# Mutating a minibinder against a bacterial cupin

The target is a bacterial Cupin 2 conserved barrel domain-containing protein.

Target sequence: MPKKSYKENLVDKPAYEVGSQQVIKGRQNPTMTFMSNDLVPGSNAYIEIGWIYEMPSPNPHIGIHTHDYPEIVLHIGTDPKNPEYLGGKIEFTVGDEKLVIEKTSALFIPKGVKHGPLTWKSVVKPHIQMVVMPGAGTIKESNPAGYLPSAKNKRKTKRSS

Starting binder sequence: SLEERIERAERELLRRIERIIGDEKEADEALDKLLFNLNMFEAAGIDLEEGVNQFFRLLYGIKVTDEEAKELVKYYKEWAEAVDAL

Co-folded model of the target and the binder:
């Protein structure tokens, strides 16, 4: 009788962000998705990670939006000797309330609650942003992008002029 | 000319995307996204054949063959080289 294997439940090759037509300077591009039902059937959570290296540009790059799922946004400092130190200051509007994030932290956003913009006020040290959507099934279903419109320099238009 | 090289690479990419997706309008939109995403993946040091595989699987639910991925990467690189030389 074959033994059940959990090797397929280990995601060590992320799904990279696709379909975006924006590059956010100072942030990891593409971002990485390490969990969804697309990656591990039955996991039933969307988990995305991106590094913040410097002040992002555009900043903010995420506007006001909502999701059909609750969202947990973590900002994680990278100094192992000071794990609560973030190395940055972020303002994040949830509902009508502007929250200030200055430490390694997790923020819970209830399903359907407006949130954004998310604006970095400083980046002194690299840190990690992680987004978790419990109950979201697929990357597409989670609909994680909330990018603000920007002036686009499309390769297609540039190539023809 | 560089413009002719760009146009050729785009036509070769579009032809192959049309064959994979099976819809001309959707393929034209996919071309813009693919060029952008492969440029981003290349700058990040991500394997471009893997990038092509993920692009089609995640956006369109299509598994492309190894040959299809190699050809798309080939013409992407021709496109990118010509664009960068402008």
């Amino acid at each position: 009788m074959p033994k059940k294997s959990y090797k397929e439940n280990l995601v060590d090759k992320p799904a990279y962000e696709v379909g975006s037509q924006q590059v956010i300077k100072g942030r990891q591009n593409p971002t990485m998705t390490f969990m969804s039902n697309d990656l591990v059937p039955g996991s039933n959570a969307y988990i995305e990670i991106g590094w913040i290296y410097e002040m992002p540009s555009p900043n903010p790059h995420i506007g006001i939006h909502t999701h059909d799922y609750p969202e947990i946004v973590l900002h994680i400092g990278t100094d192992p000797k000071n794990p609560e130190y973030l190395g940055g200051k972020i303002e994040f509007t949830v509902g009508d309330e502007k929250l200030v994030i200055e430490k390694t932290s997790a923020l819970f956003i209830p399903k359907g609650v407006k949130h954004g913009p998310l604006t970095w006020k400083s980046v002194v040290k690299p840190h990690i942003q992680m987004v978790v959507m419990p109950g979201a099934g697929t990357i597409k279903e989670s609909n994680p992008a909330g990018y603000l419109p920007s002036a686009k320099n499309k390769r297609k238009t540039k190539r023809s002029s | 000319s560089l413009e002719e090289r760009i146009e050729r690479a785009e036509r070769e990419l579009l032809r192959r995307i049309e064959r994979i997706i099976g819809d001309e309008k959707e393929a034209d939109e996919a071309l813009d996204k693919l060029l952008f995403n492969l440029n981003m993946f290349e700058a990040a040091g991500i394997d471009l054949e893997e990038g092509v595989n993920q692009f089609f699987r995640l956006l369109y639910g299509i598994k492309v063959t190894d040959e299809e991925a190699k050809e798309l990467v080939k013409y992407y690189k021709e496109w990118a080289e010509a664009v960068d030389a402008l």

All structures and binding effects here are model predictions, so experiments might show something different.

## Step 1: Asn39His/Asp84Tyr

Asn39His/Asp84Tyr is predicted to weaken binding, so the starting design remains the parent. Both original residues engage target Arg155, Asn39 through a hydrogen bond from helix 2 and Asp84 through a salt bridge from helix 4. His39 finds no lasting partner, Tyr84 lies against target Lys154, and the binder shifts position. Losing the polar hold on the arginine may be the cost.

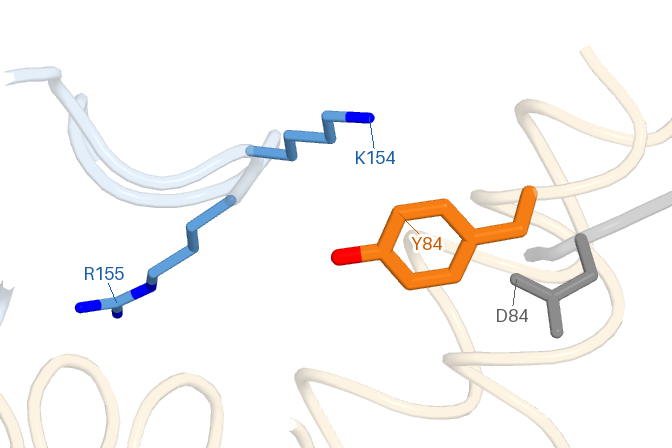
Asp84Tyr beside target Lys154 and Arg155, with the old side chain gray, the new one orange and target residues blue. Here and below, any dashes link polar atoms that lie close in one sampled model; the text follows the consensus of the predictions, so the two can differ.

## Step 2: Asn37Asp

Predicted affinity increases with Asn37Asp, in helix 2, and this design becomes the parent. Aspartate keeps the contact with target Val18 and the hydrogen bond to the Gly19 backbone, but drops the bond to target Ser20. A carboxylate accepts hydrogen bonds strongly, so it may suit this loop better than an amide of similar size.

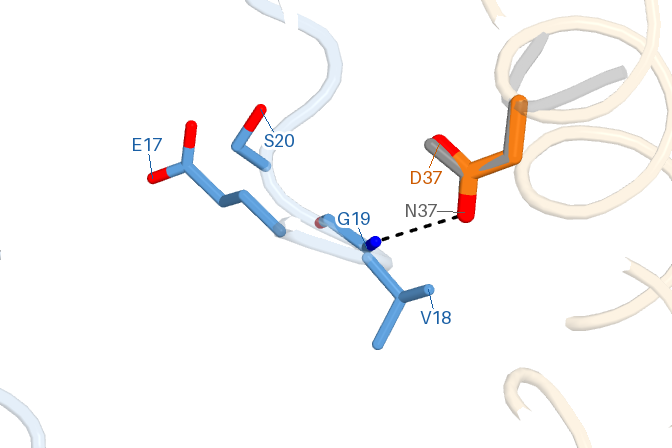
Asn37Asp beside target Val18, Gly19 and Ser20.

## Step 3: Phe36Thr

Phe36Thr is predicted to diminish binding sharply and is discarded. From helix 2, phenylalanine spans target Gln21, Gln22, Val23 and Asn153, whereas threonine reaches only the glutamines. The broad ring probably covers surface that a short, polar side chain leaves exposed.

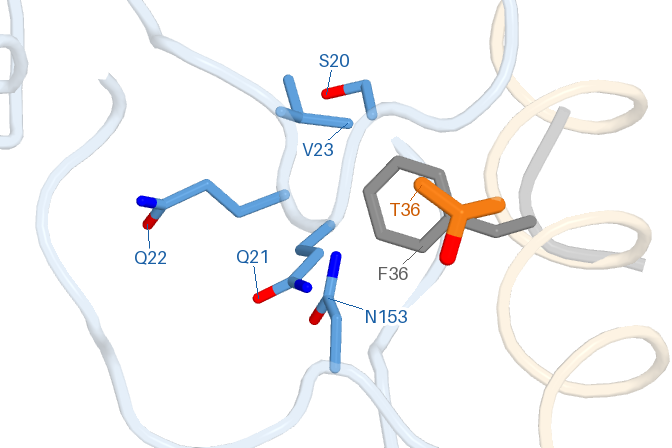
Phe36Thr with target Gln21, Gln22, Val23 and Asn153.

## Step 4: Lys33Tyr/Leu59Glu

The Lys33Tyr/Leu59Glu variant is expected to be a weaker binder, and the parent stays. In helix 2, Tyr33 keeps lysine's contact with target Gln21 and adds Gly19. In helix 3, Glu59 still meets target Val18 and gains a backbone hydrogen bond to Lys140. Placing a charge against hydrophobic valine could outweigh these gains, though the two mutations are not separated.

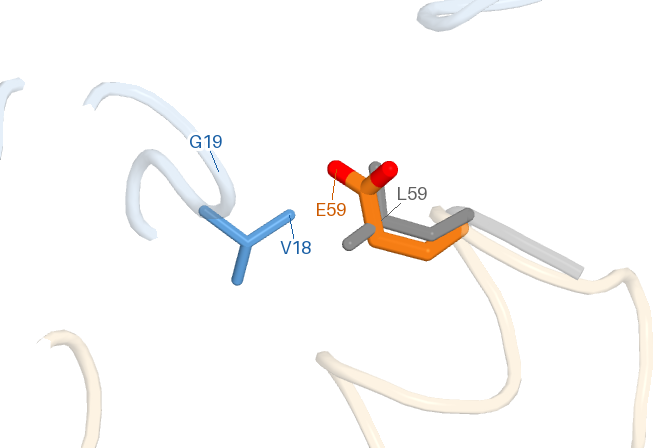
Leu59Glu next to target Val18 and Gly19.

## Step 5: Ile46Tyr

With Ile46Tyr the design is less likely to bind, by the model, so isoleucine stays. Either residue, in the loop between binder helices 2 and 3, rests against target Tyr16 and Pro30. The contacts leave the decline unexplained, although the larger ring may fit less comfortably.

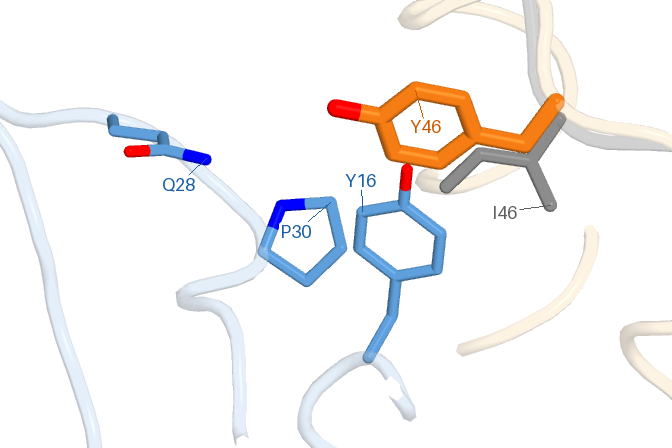
Ile46Tyr near target Tyr16, Gln28 and Pro30.

## Step 6: Ile46Val/Glu50Ile

Predicted affinity decreases with Ile46Val/Glu50Ile, and neither mutation is kept. The shorter Val46 still touches target Tyr16 but no longer reaches Pro30. In helix 3, Ile50 gives up glutamate's contact with target Lys13, along with a complementary charge. Either loss could be responsible.

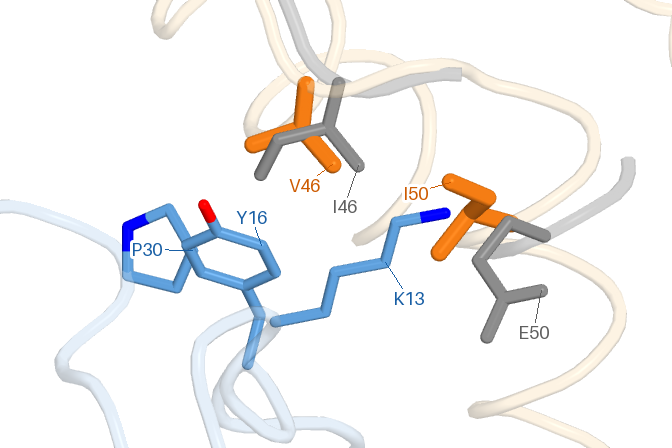
Ile46Val/Glu50Ile with target Lys13, Tyr16 and Pro30.

## Step 7: Glu24Pro/Leu58Ile

Glu24Pro/Leu58Ile is predicted to boost binding, and both mutations pass into the parent. Position 24, in helix 2, has no persistent target contact before or after. In helix 3, Ile58 retains leucine's hydrophobic partners, target Val18 and Ile139, while leaving the charged Asp38. Isoleucine may fit this patch better, or proline may steady the start of its helix, so neither can take sole credit.

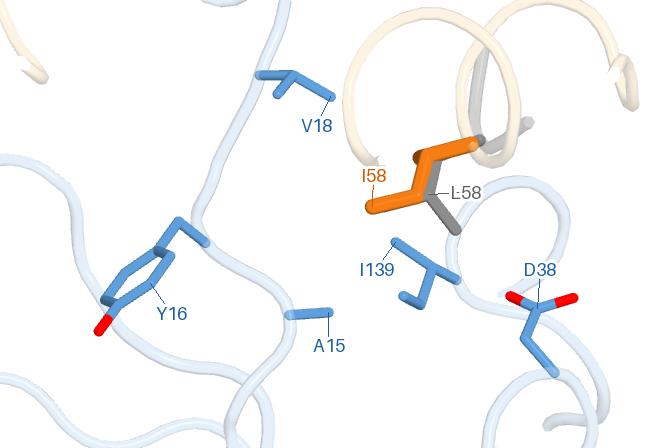
Leu58Ile among target Val18, Asp38 and Ile139.

## Step 8: Glu7Val/Ala80Gly

Glu7Val/Ala80Gly leaves predicted affinity about the same and is not adopted. Position 7, in helix 1, has no regular target partner as either residue. In helix 4, Ala80 also lacks one, and Gly80 only grazes target Arg159. Both sites appear peripheral.

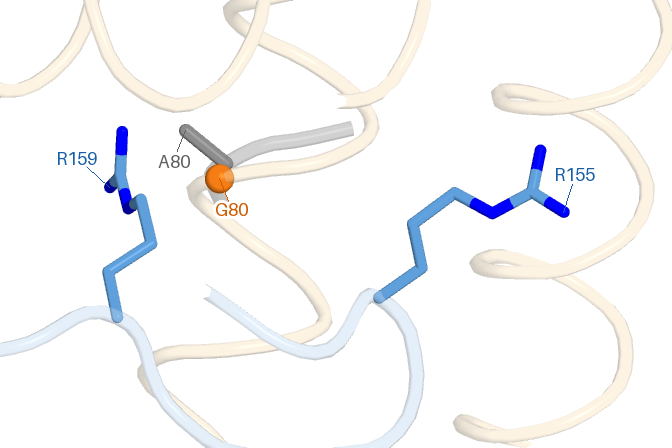
Ala80Gly with target Arg155 and Arg159.

## Step 9: Tyr76Gln

Tyr76Gln, in helix 4, is predicted to make little difference, so the parent stands. Neither side chain holds a contact with the target. Binder Glu10, Leu31 and Leu35 now settle against target Arg155, a reminder that extra contacts need not improve a prediction.

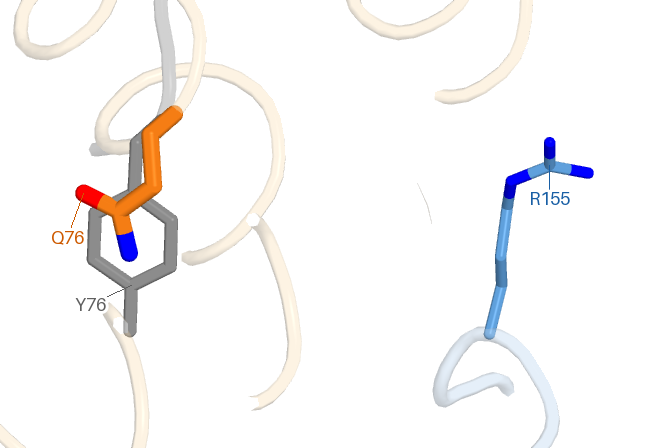
Tyr76Gln and target Arg155.

## Step 10: Ile17Ala

The Ile17Ala variant is expected to bind about as well as the parent and is set aside. This helix 1 position has no consistent target contact with either side chain, which probably explains why trimming it is tolerated.

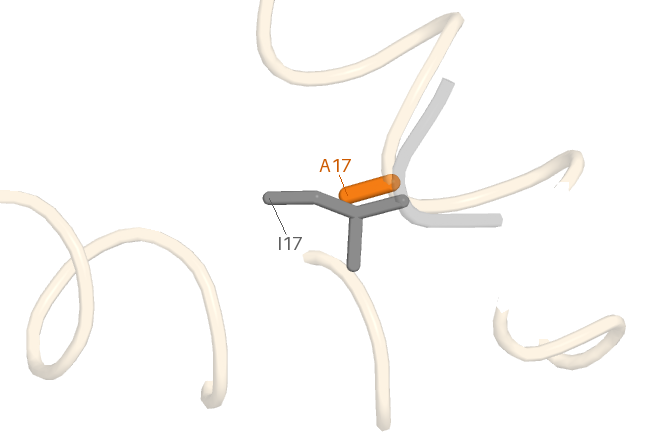
Ile17Ala, with no target residue close enough to draw.

## Step 11: Ala44Asp/Ile58Val

Ala44Asp/Ile58Val is predicted to diminish binding, and the pair is dropped. Position 44, in helix 2, only brushes target Asn29 and Pro30 in either form, while Val58 keeps isoleucine's partners, target Val18 and Ile139. The contacts do not reveal the cause. Valine may fill the hydrophobic patch less fully, or aspartate may bring an unpaired charge too near the interface.

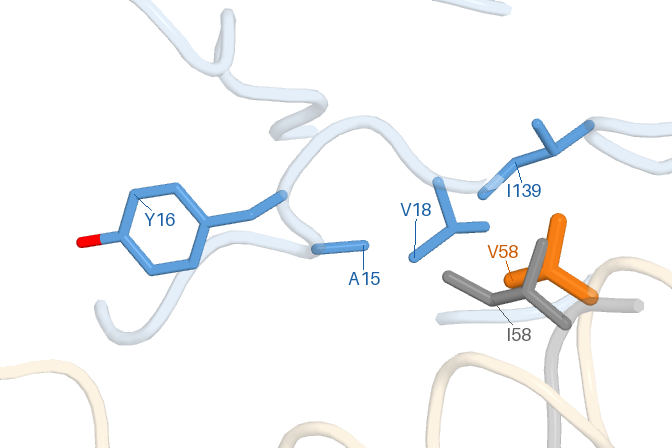
Ile58Val beside target Val18 and Ile139.

## Step 12: Asp37His

Asp37His makes the design far less likely to bind, by the model, and aspartate is retained. Histidine preserves the contact with target Val18 and the bond to the Gly19 backbone, and also reaches Gln21. Meanwhile, binder Phe55 loses touch with target Val18. Since asparagine, aspartate and histidine all form that hydrogen bond, aspartate's advantage plausibly lies in combining compact size with negative charge.

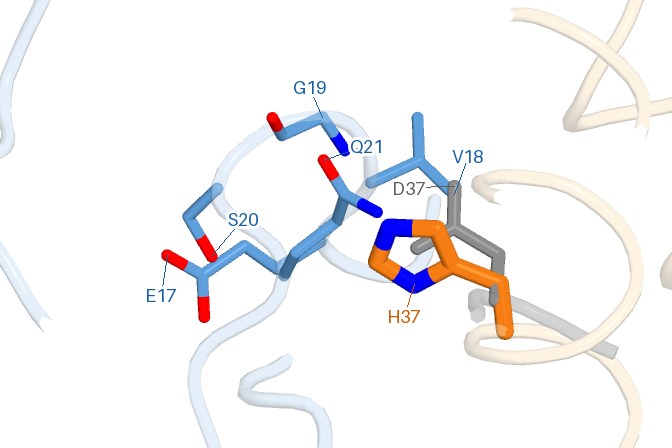
Asp37His against target Val18, Gly19 and Gln21.

## Step 13: Phe36Met

Predicted affinity decreases with Phe36Met, so phenylalanine remains. In this parent the ring covers target Gln21, Gln22 and Val23, while methionine touches Gln21 and Asn153. Like threonine, it loses target Val23, suggesting that this position needs a broad, flat shape as well as hydrophobicity.

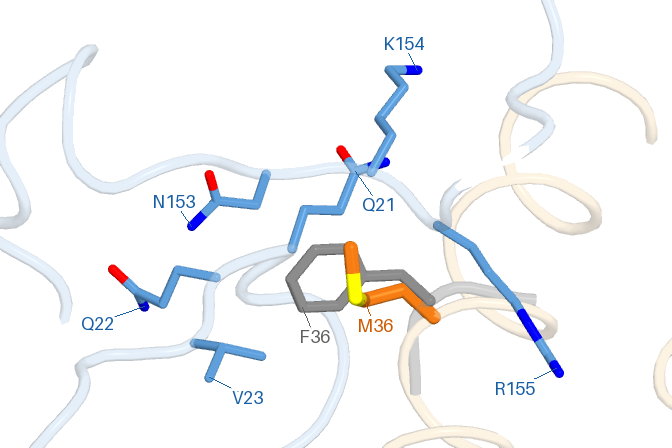
Phe36Met near target Gln21, Gln22, Val23 and Asn153.

## Step 14: Ala80Glu

Ala80Glu has essentially no effect on predicted binding and is not carried forward. Neither residue engages the target steadily from helix 4. Binder Phe55 again loses target Val18, so that loss alone is unlikely to explain the steep decline with Asp37His.

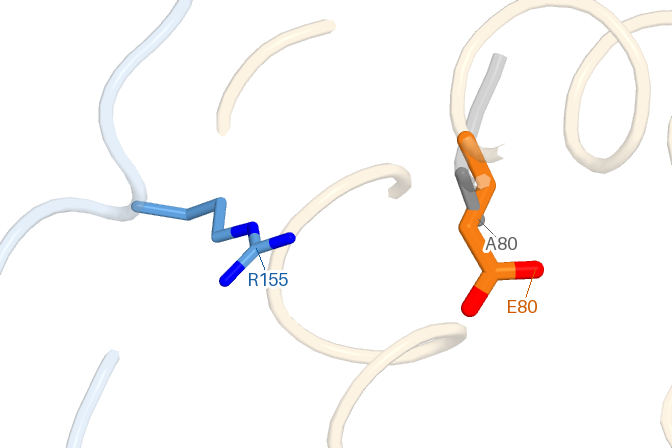
Ala80Glu and target Arg155.

## Step 15: Met40Val

Met40Val is predicted to strengthen binding and joins the parent. From helix 2, valine lies against target Asn29 and Pro30 just as methionine does, and binder Gln54 gains packing against target Tyr16. The compact side chain may let the surfaces sit closer, and it has less flexibility to give up on binding.

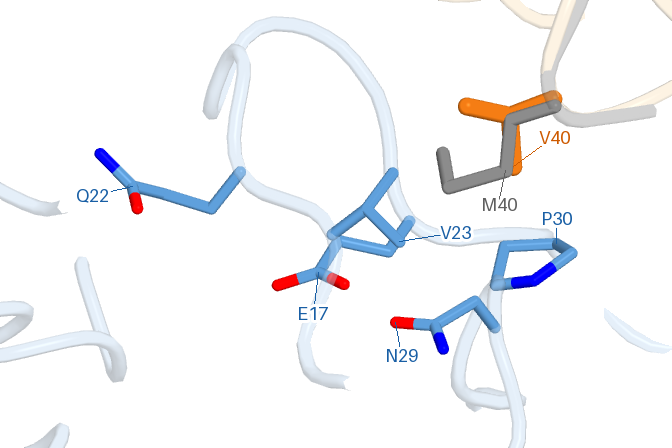
Met40Val beside target Asn29 and Pro30.

## Step 16: Tyr76Trp

Predicted affinity holds roughly level with Tyr76Trp, and the parent is unchanged. Unlike tyrosine, tryptophan reaches from helix 4 to target Arg159. That arginine gains a hydrogen bond with binder Asn39 but loses its salt bridges to binder Asp28 and Asp32, and Asp28 pairs with target Arg155 instead. The exchanges may simply cancel.

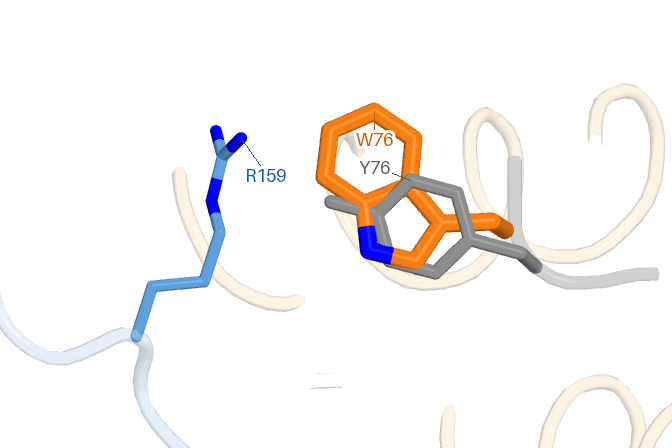
Tyr76Trp next to target Arg159.

## Step 17: Leu59Val

The Leu59Val variant is expected to be a much weaker binder and is rejected. From helix 3, leucine contacts target Val18 and Gly19 and makes a backbone hydrogen bond to Lys140. Valine keeps only Val18, and binder Asp28, Leu31 and Asp32 also release target Arg159. The Glu59 variant makes the backbone bond yet still falls behind, so leucine's hydrophobic reach probably matters too.

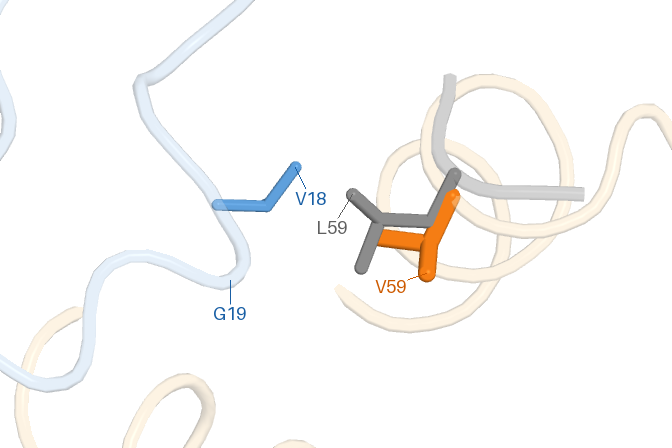
Leu59Val with target Val18 and Gly19.

## Step 18: Ala43Glu/Tyr76Trp

With Ala43Glu/Tyr76Trp the design is about as likely to bind, by the model, and neither mutation is kept. Position 43, in helix 2, has no stable target contact either way, and Trp76 again meets target Arg159. Tyr76Trp alone is also neutral, so the glutamate appears to add little.

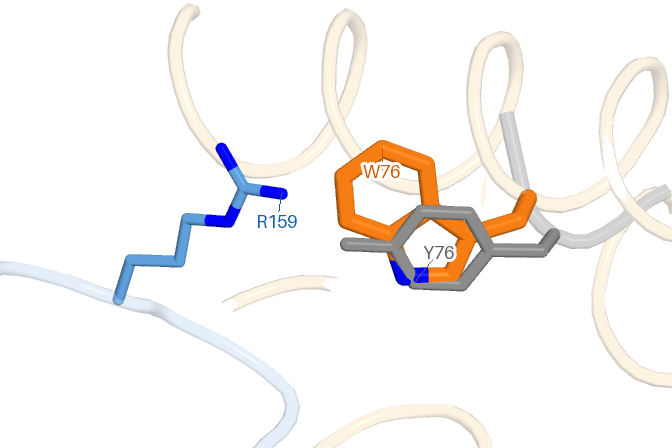
Tyr76Trp in the double mutant, with target Arg159.

## The resulting design

The best design comes from step 15 and carries Glu24Pro/Asn37Asp/Met40Val/Leu58Ile. It is expected to be a much stronger binder than the starting design, and its interface is predicted with confidence.

Final binder sequence: SLEERIERAERELLRRIERIIGDPKEADEALDKLLFDLNVFEAAGIDLEEGVNQFFRILYGIKVTDEEAKELVKYYKEWAEAVDAL

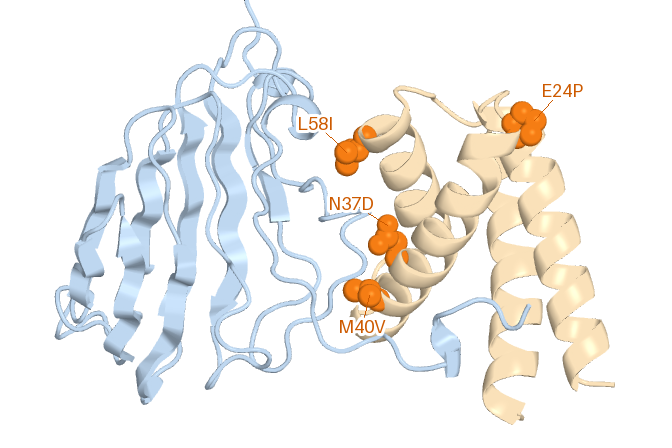
The whole final complex, with the target pale blue, the binder pale orange and the side chains that differ from the start as orange spheres.

## What this target wants from a binder

The predictions favor a closely fitted hydrophobic surface on helices 2 and 3, set against the target's loops. Binder Phe41, Ile58 and Leu59 gather around target Val18, while binder Asp37 bonds to the backbone of target Gly19, and binder Gln54 to that of target Pro14 and Tyr16. Phe41 and Gln54 are never mutated, so their roles rest on modelled contacts alone.

Among the residues tried, the model prefers a broad aromatic ring at binder position 36, a small acid at 37, compact valine at 40, isoleucine at 46 and leucine at 59. Isoleucine also looks suitable at 58, although that evidence comes only from paired mutations. Binder Asp28 and Asp32 form salt bridges with target Arg159, but these appear exchangeable for other contacts, and the changes tried at binder positions 7, 17, 43, 76 and 80 matter little.

The predictions argue most strongly against shrinking position 36 to threonine, enlarging 37 to histidine or shortening 59 to valine. They also disfavor methionine at 36 and tyrosine at 46. With less certainty, they discourage valine at 46 or 58, a charge at 59, and giving up the polar residues at 39 and 84 together.